The target is a bacterial antibiotic biosynthesis monooxygenase: MLAVFAKCIVQKGQEGEFLKLAHALAEKSREEAKNVSYDVLTDPQGTDNAYYFLEKWQDKAGLDLHMQQQYFVDTIAAVGKISEGDLEIHLYETV

The starting nanobody, numbered sequentially like the target: QVQLVESGGGLVQAGGSLRLSCTASGRILKIYFMAWFRQAPGKEREFLATVISATDDKYYMDSVKGRFTISRDKGKNTVYLQMDSLKPEDTAVYYCTALAESEIIIQYWGQGTQVTVSS

A model of the two together, with the target as the first chain:
């Protein structure tokens, strides 16, 4: 099983718009056959404009397909307008 | 790492055409999509078009549909933006972006190429 951890820093004042986009992304992602889980997170001890994605996928092929869906590409484009820095996506395997 | 380099910008008269290109180089295991954005002075960065690597599906913002065409050279990790019927409001810095896997997956951005459309 593949785990995904990604971090997004959102421009101050754009947190509400980001959460709309992120929750819609999560909802659509959970509908994919190979998605196991999809969570949007904050760090209660971190900054209020940092958000995280914690995901599980059955395999890499499922994740690869997900990142090529139109709704994913549209969401990344919209988030790019209100985010800071680069999106970095880290992959892990469950043991 | 991966680098994106745009080229093909310049000065063109209204009604004219330009073709932008962007090449991704470095240690690339996979490209998921490549896309074009632009930013005019004093305005927000604007999405224009994207091409999905696995399916070659293409998506366009309504404002450029019918005038701009995205395409790619699969063998060269290169994306193109053919811009026809150019208007002064198309004046902007044009940026290439790619979601690509090297050691990790990152959305990479080029440094931009200036397009100026004179009336």

All structures and outcomes here are computed predictions, with no measurements behind them.

Problem: Tighter or looser binding after the nanobody mutations K30P/A54Q?

Solution: Much looser, by prediction, with no reliable pose. In the baseline, the best design so far, K30 in CDR1 forms a salt bridge with target D64, and the backbone of A54 in CDR2 hydrogen-bonds to target Q68. Proline removes the charge and constrains the loop, but either mutation could be responsible.

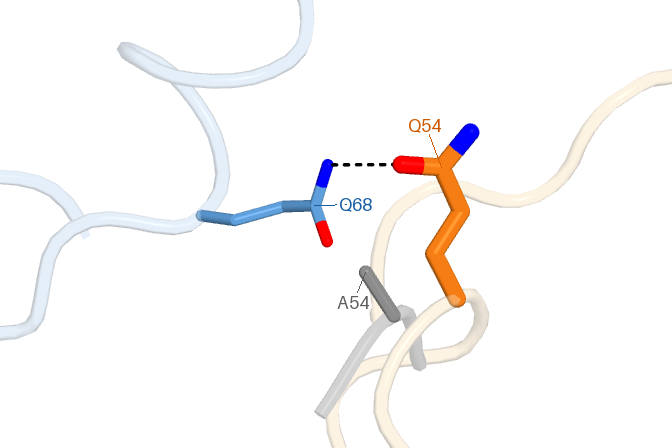
A54Q beside target Q68, with the old side chain gray, the new one orange and the target blue. These views use one predicted model apiece and draw its polar contacts as dashes; a bond that most other predictions lack is treated as absent in the text.

Problem: Predict the outcome of F33I/I106V on complex formation.

Solution: It is predicted to be strongly favoured, and this becomes the baseline. In CDR1, I33 touches target F72 as well as V73, while in CDR3, V106 shifts from target E88 to D86. Framework residues F37, R45 and W109 gain contacts at target G80 and K81, though K30, Y32 and A54 lose some at target D64 and Q68. The smaller side chains may let the nanobody settle differently.

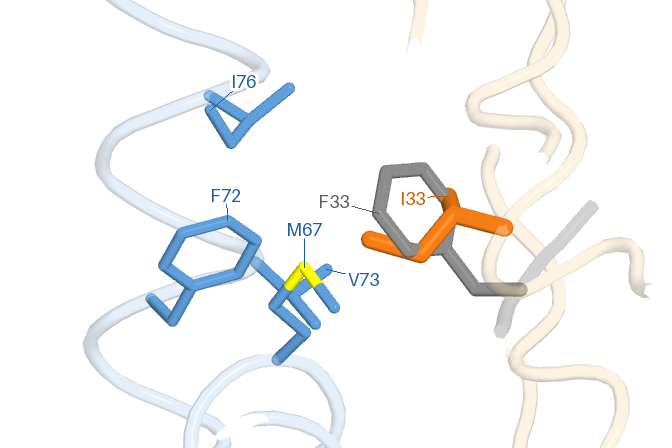
F33I with target M67, F72, V73 and I76.

Problem: Is Q107W expected to increase affinity?

Solution: No; a decrease is expected. This CDR3 position keeps its backbone hydrogen bond to target L87, and tryptophan adds packing against target I76, V79, G80 and L87. The contacts do not explain the decline.

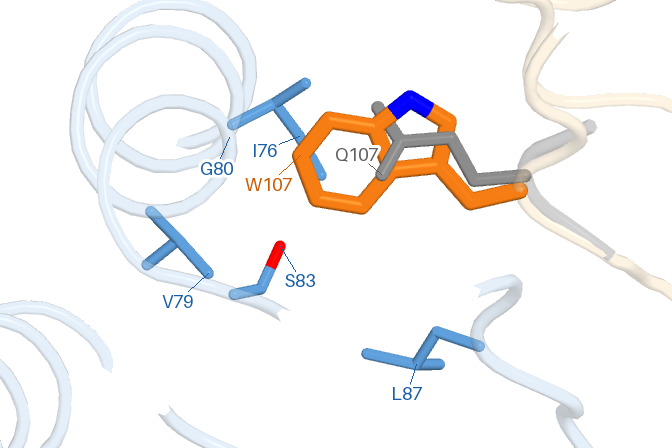
Q107W with target I76, V79, G80, S83 and L87.

Problem: How would you characterise the impact of T55Y/I105H on the bound state?

Solution: It is greatly destabilised in the model, leaving no credible pose. T55 in CDR2 only grazes target Q68, but I105 in CDR3 lies against target M67, I89 and L91 and pairs backbones with I89. Polar histidine probably suits that greasy patch poorly, though the tyrosine may also matter.

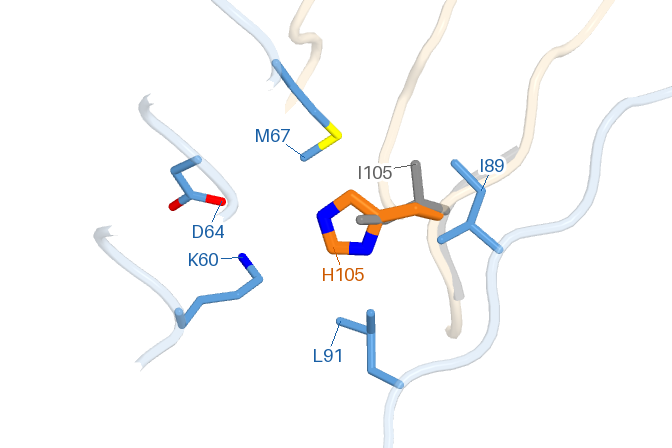
I105H overlaid on the earlier pose, with target M67, I89 and L91.

Problem: Is T55I a help, a hindrance, or neither?

Solution: A predicted hindrance. Threonine brushes target Q68, whereas isoleucine finds no lasting partner, and the binder's I105 loses touch with target L91. The added hydrophobic surface apparently has nothing to cover.

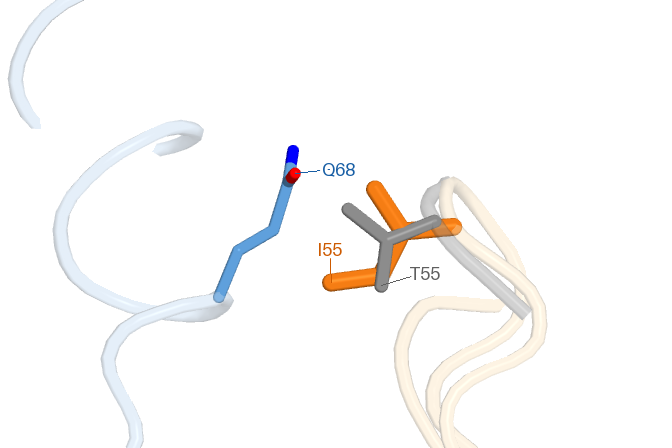
T55I near target Q68.

Problem: Tighter or looser binding after V106T/Q107L?

Solution: Far looser, the prediction says, with no dependable pose. In the baseline, V106 rests on target D86 and Q107 pairs backbones with target L87. Threonine is valine's size but polar, which might unsettle this stretch, although leucine could share the blame.

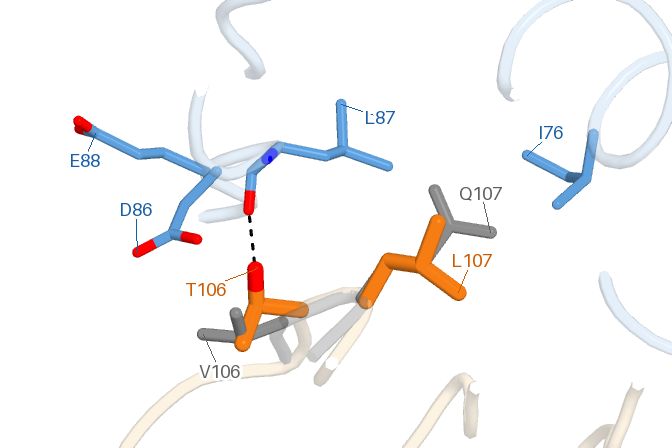
V106T/Q107L with target I76, D86, L87 and E88.

Problem: Predict the outcome of Y32R/L99V/I104K on complex formation.

Solution: It is predicted to be heavily disfavoured, and the pose becomes uncertain. Y32 hydrogen-bonds to target K60 and D64 and lies against M67, while in CDR3, L99 meets target F72 and I104 meets target H90. Two new positive charges and a shorter side chain could disturb all three sites.

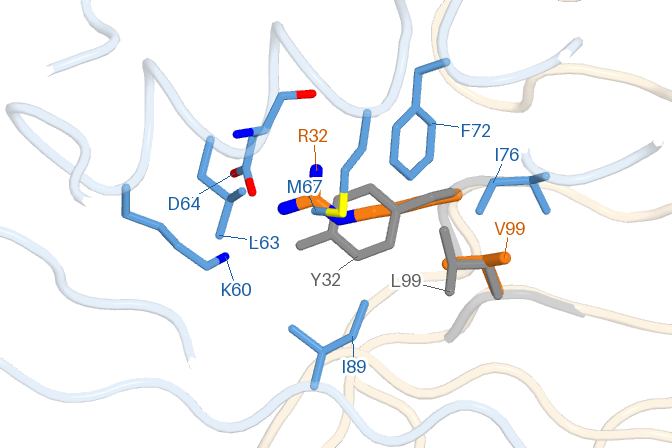
Y32R/L99V overlaid on the earlier pose, with target K60, D64, M67 and F72.

Problem: Is I33L expected to increase affinity?

Solution: No; a decrease is expected. Isoleucine sits against target F72 and V73, but leucine only skims V73, and the binder's R45 stops packing against target K81. Since the two are isomers, shape seems to matter here.

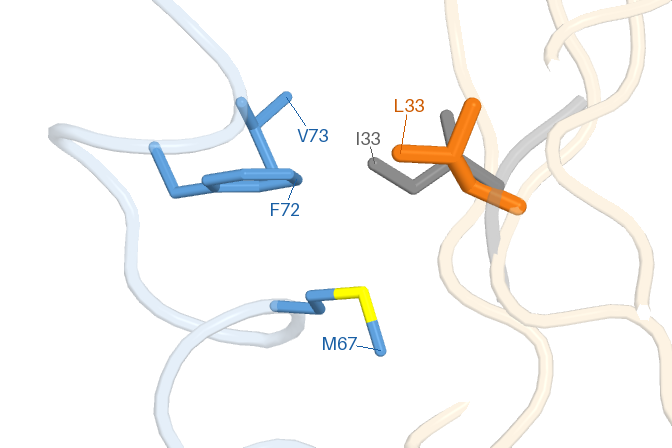
I33L with target M67, F72 and V73.

Problem: How does I52V affect the bound state?

Solution: The modelled complex is stabilised, giving a new baseline. Valine keeps this CDR2 position's contacts with target Q68 and V73, and the binder's Y59 now reaches V73 too. Removing one carbon may allow a closer approach.

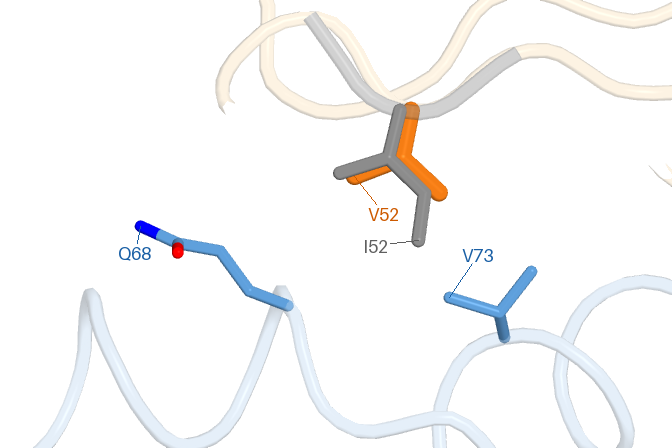
I52V with target Q68 and V73.

Problem: What is your verdict on D57E/Q107L: help, hindrance, or neither?

Solution: Neither, really, as predicted, so the baseline stays. CDR2 position 57 has no persistent target contact with either acid. L107 keeps the backbone bond and adds packing on target I76 and L87, without evident benefit. Leucine thus looks tolerable, which casts suspicion on threonine in V106T/Q107L.

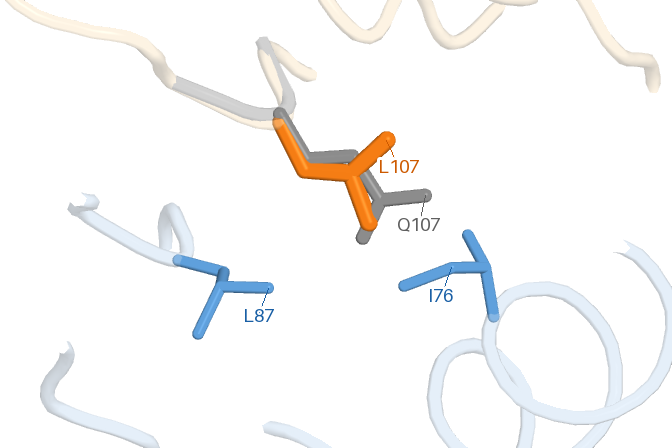
Q107L with target I76 and L87.

Problem: Tighter or looser binding after I33M/L99R/Q107F?

Solution: Much looser in the prediction, with no trustworthy pose. I33 and L99 both lean on target F72, and Q107 pairs with target L87. Charged arginine beside a nonpolar patch is a plausible cause, but none of these mutations is isolated.

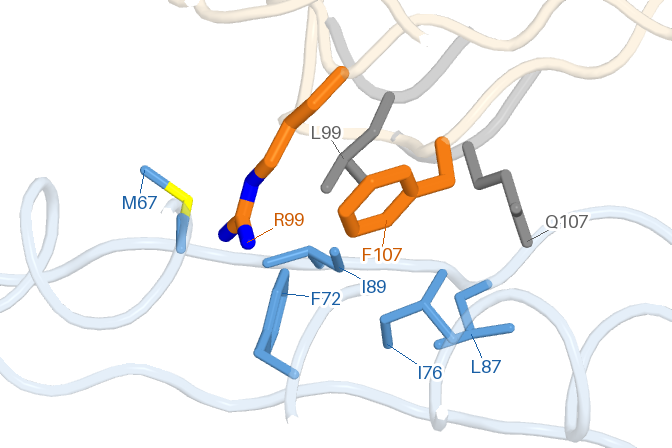
L99R/Q107F with target M67, F72, I76, L87 and I89.

Problem: Predict the outcome of V52I/V106I on complex formation.

Solution: It is predicted to be strongly disfavoured. I52 touches the same target residues as valine, and I106 adds target E88 to D86. However, framework R45 loses its packing on target K81 and its hydrogen bond to the backbone of target S83. Restoring both larger side chains may push the framework away.

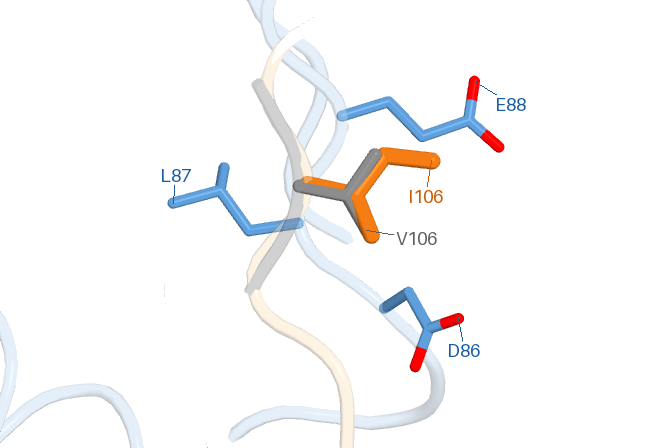
V106I with target D86, L87 and E88.

Problem: Is L99F/I104M expected to increase affinity?

Solution: No; a large decrease is expected, and no convincing pose emerges. The original side chains rest on target F72 and H90, respectively. Both replacements are hydrophobic too, suggesting that at least one site needs a particular shape.

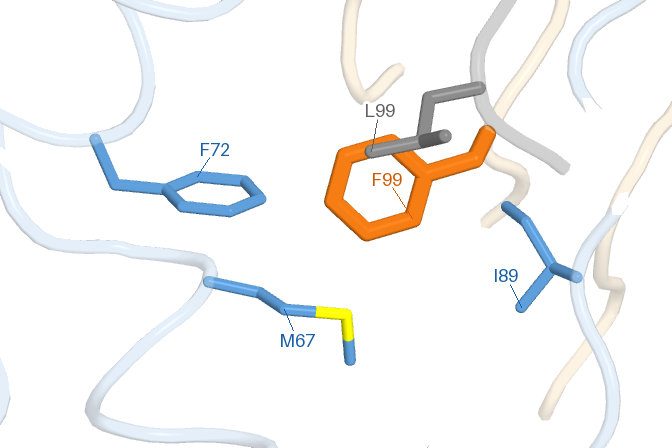
L99F with target M67, F72 and I89.

Problem: How would you characterise the impact of I105V/V106T on the bound state?

Solution: The computed complex is severely destabilised, without a reliable pose. Valine has less reach than I105 for target M67, I89 and L91, while threonine adds a hydroxyl where V106 meets target D86. Both mutants carrying V106T lose the pose, though neither tests it alone.

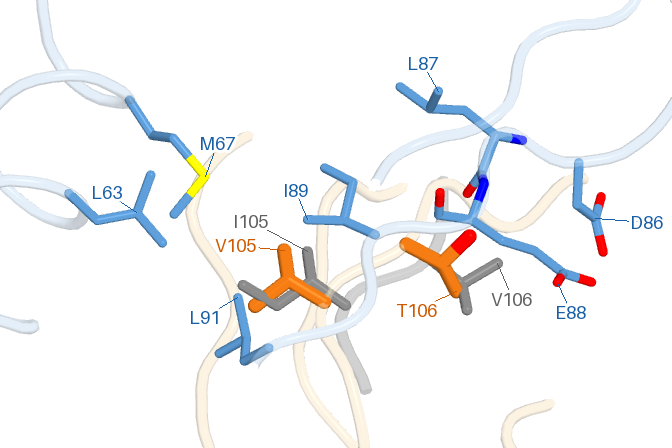
I105V/V106T overlaid on the earlier pose, with target M67, D86, I89 and L91.

Problem: Is D57K/A100V/Q107W a help, a hindrance, or neither?

Solution: A predicted help, and it becomes the baseline. Positions 57 and 100, the latter in CDR3, make no stable target contacts before or after. W107 covers target I76, V79, G80 and L87, and the binder's W109 gains a backbone hydrogen bond to target D86. I104 picks up target E88, while I33 and Y59 release target V73 and V106 leaves D86. Q107W alone hurt an earlier baseline, so any benefit seems to depend on the accompanying mutations or on V52.

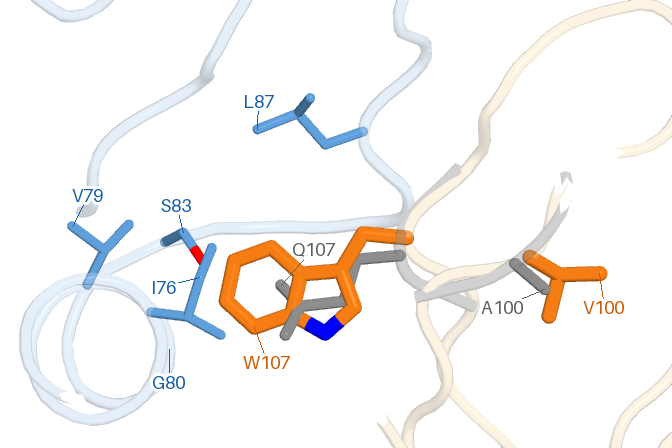
Q107W/A100V with target I76, V79, G80, S83 and L87.

Problem: Tighter or looser binding after Y32F/T50D?

Solution: Far looser, by prediction, with the pose in doubt. Phenylalanine lacks the hydroxyl available to Y32 for hydrogen bonding at target K60 and D64. In CDR2, aspartate brings a charge where T50 grazes nonpolar target V73. Either could be costly.

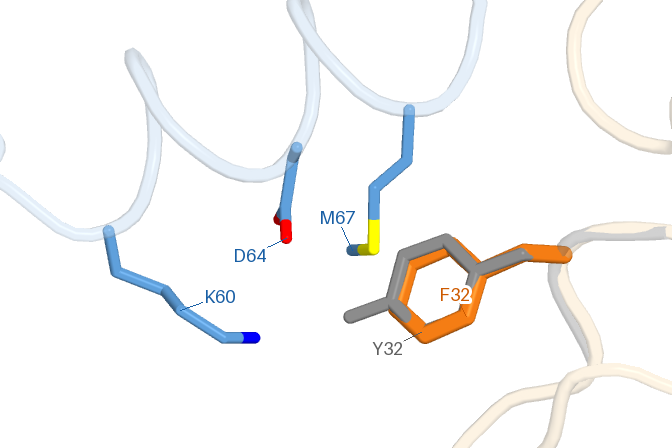
Y32F overlaid on the earlier pose, with target K60, D64 and M67.

The best design carries F33I/I52V/D57K/A100V/I106V/Q107W and is predicted to bind far better than the start, with a confidently modelled interface: QVQLVESGGGLVQAGGSLRLSCTASGRILKIYIMAWFRQAPGKEREFLATVVSATDKKYYMDSVKGRFTISRDKGKNTVYLQMDSLKPEDTAVYYCTALVESEIIVWYWGQGTQVTVSS

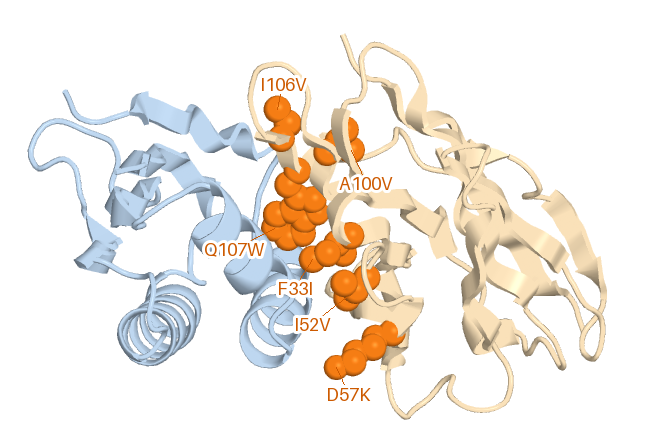
The final complex, with the target pale blue, the binder pale orange and the mutated side chains as orange spheres.

For this target, the predictions favour closely fitted hydrophobic side chains on its helices: I33 and L99 against target F72, and V52 against target V73. Along the target's strand, I105 and W107 pair backbones with I89 and L87 while covering nonpolar surface, with I104 and V106 alongside, though tryptophan's advantage depends on context. On the polar side, K30 and E101 form salt bridges with target D64 and K60, respectively, and Y32 hydrogen-bonds to both. Framework F37, F47, R45 and W109 hold the target's surface from A77 to D86.

The predictions argue against leucine at binder position 33, isoleucine at 52 or 55, and probably threonine at 106. Every mutant altering Y32, L99, I104 or I105 loses its pose, always alongside other mutations, so these are best kept. Extra bulk and extra contacts do not by themselves improve predicted binding.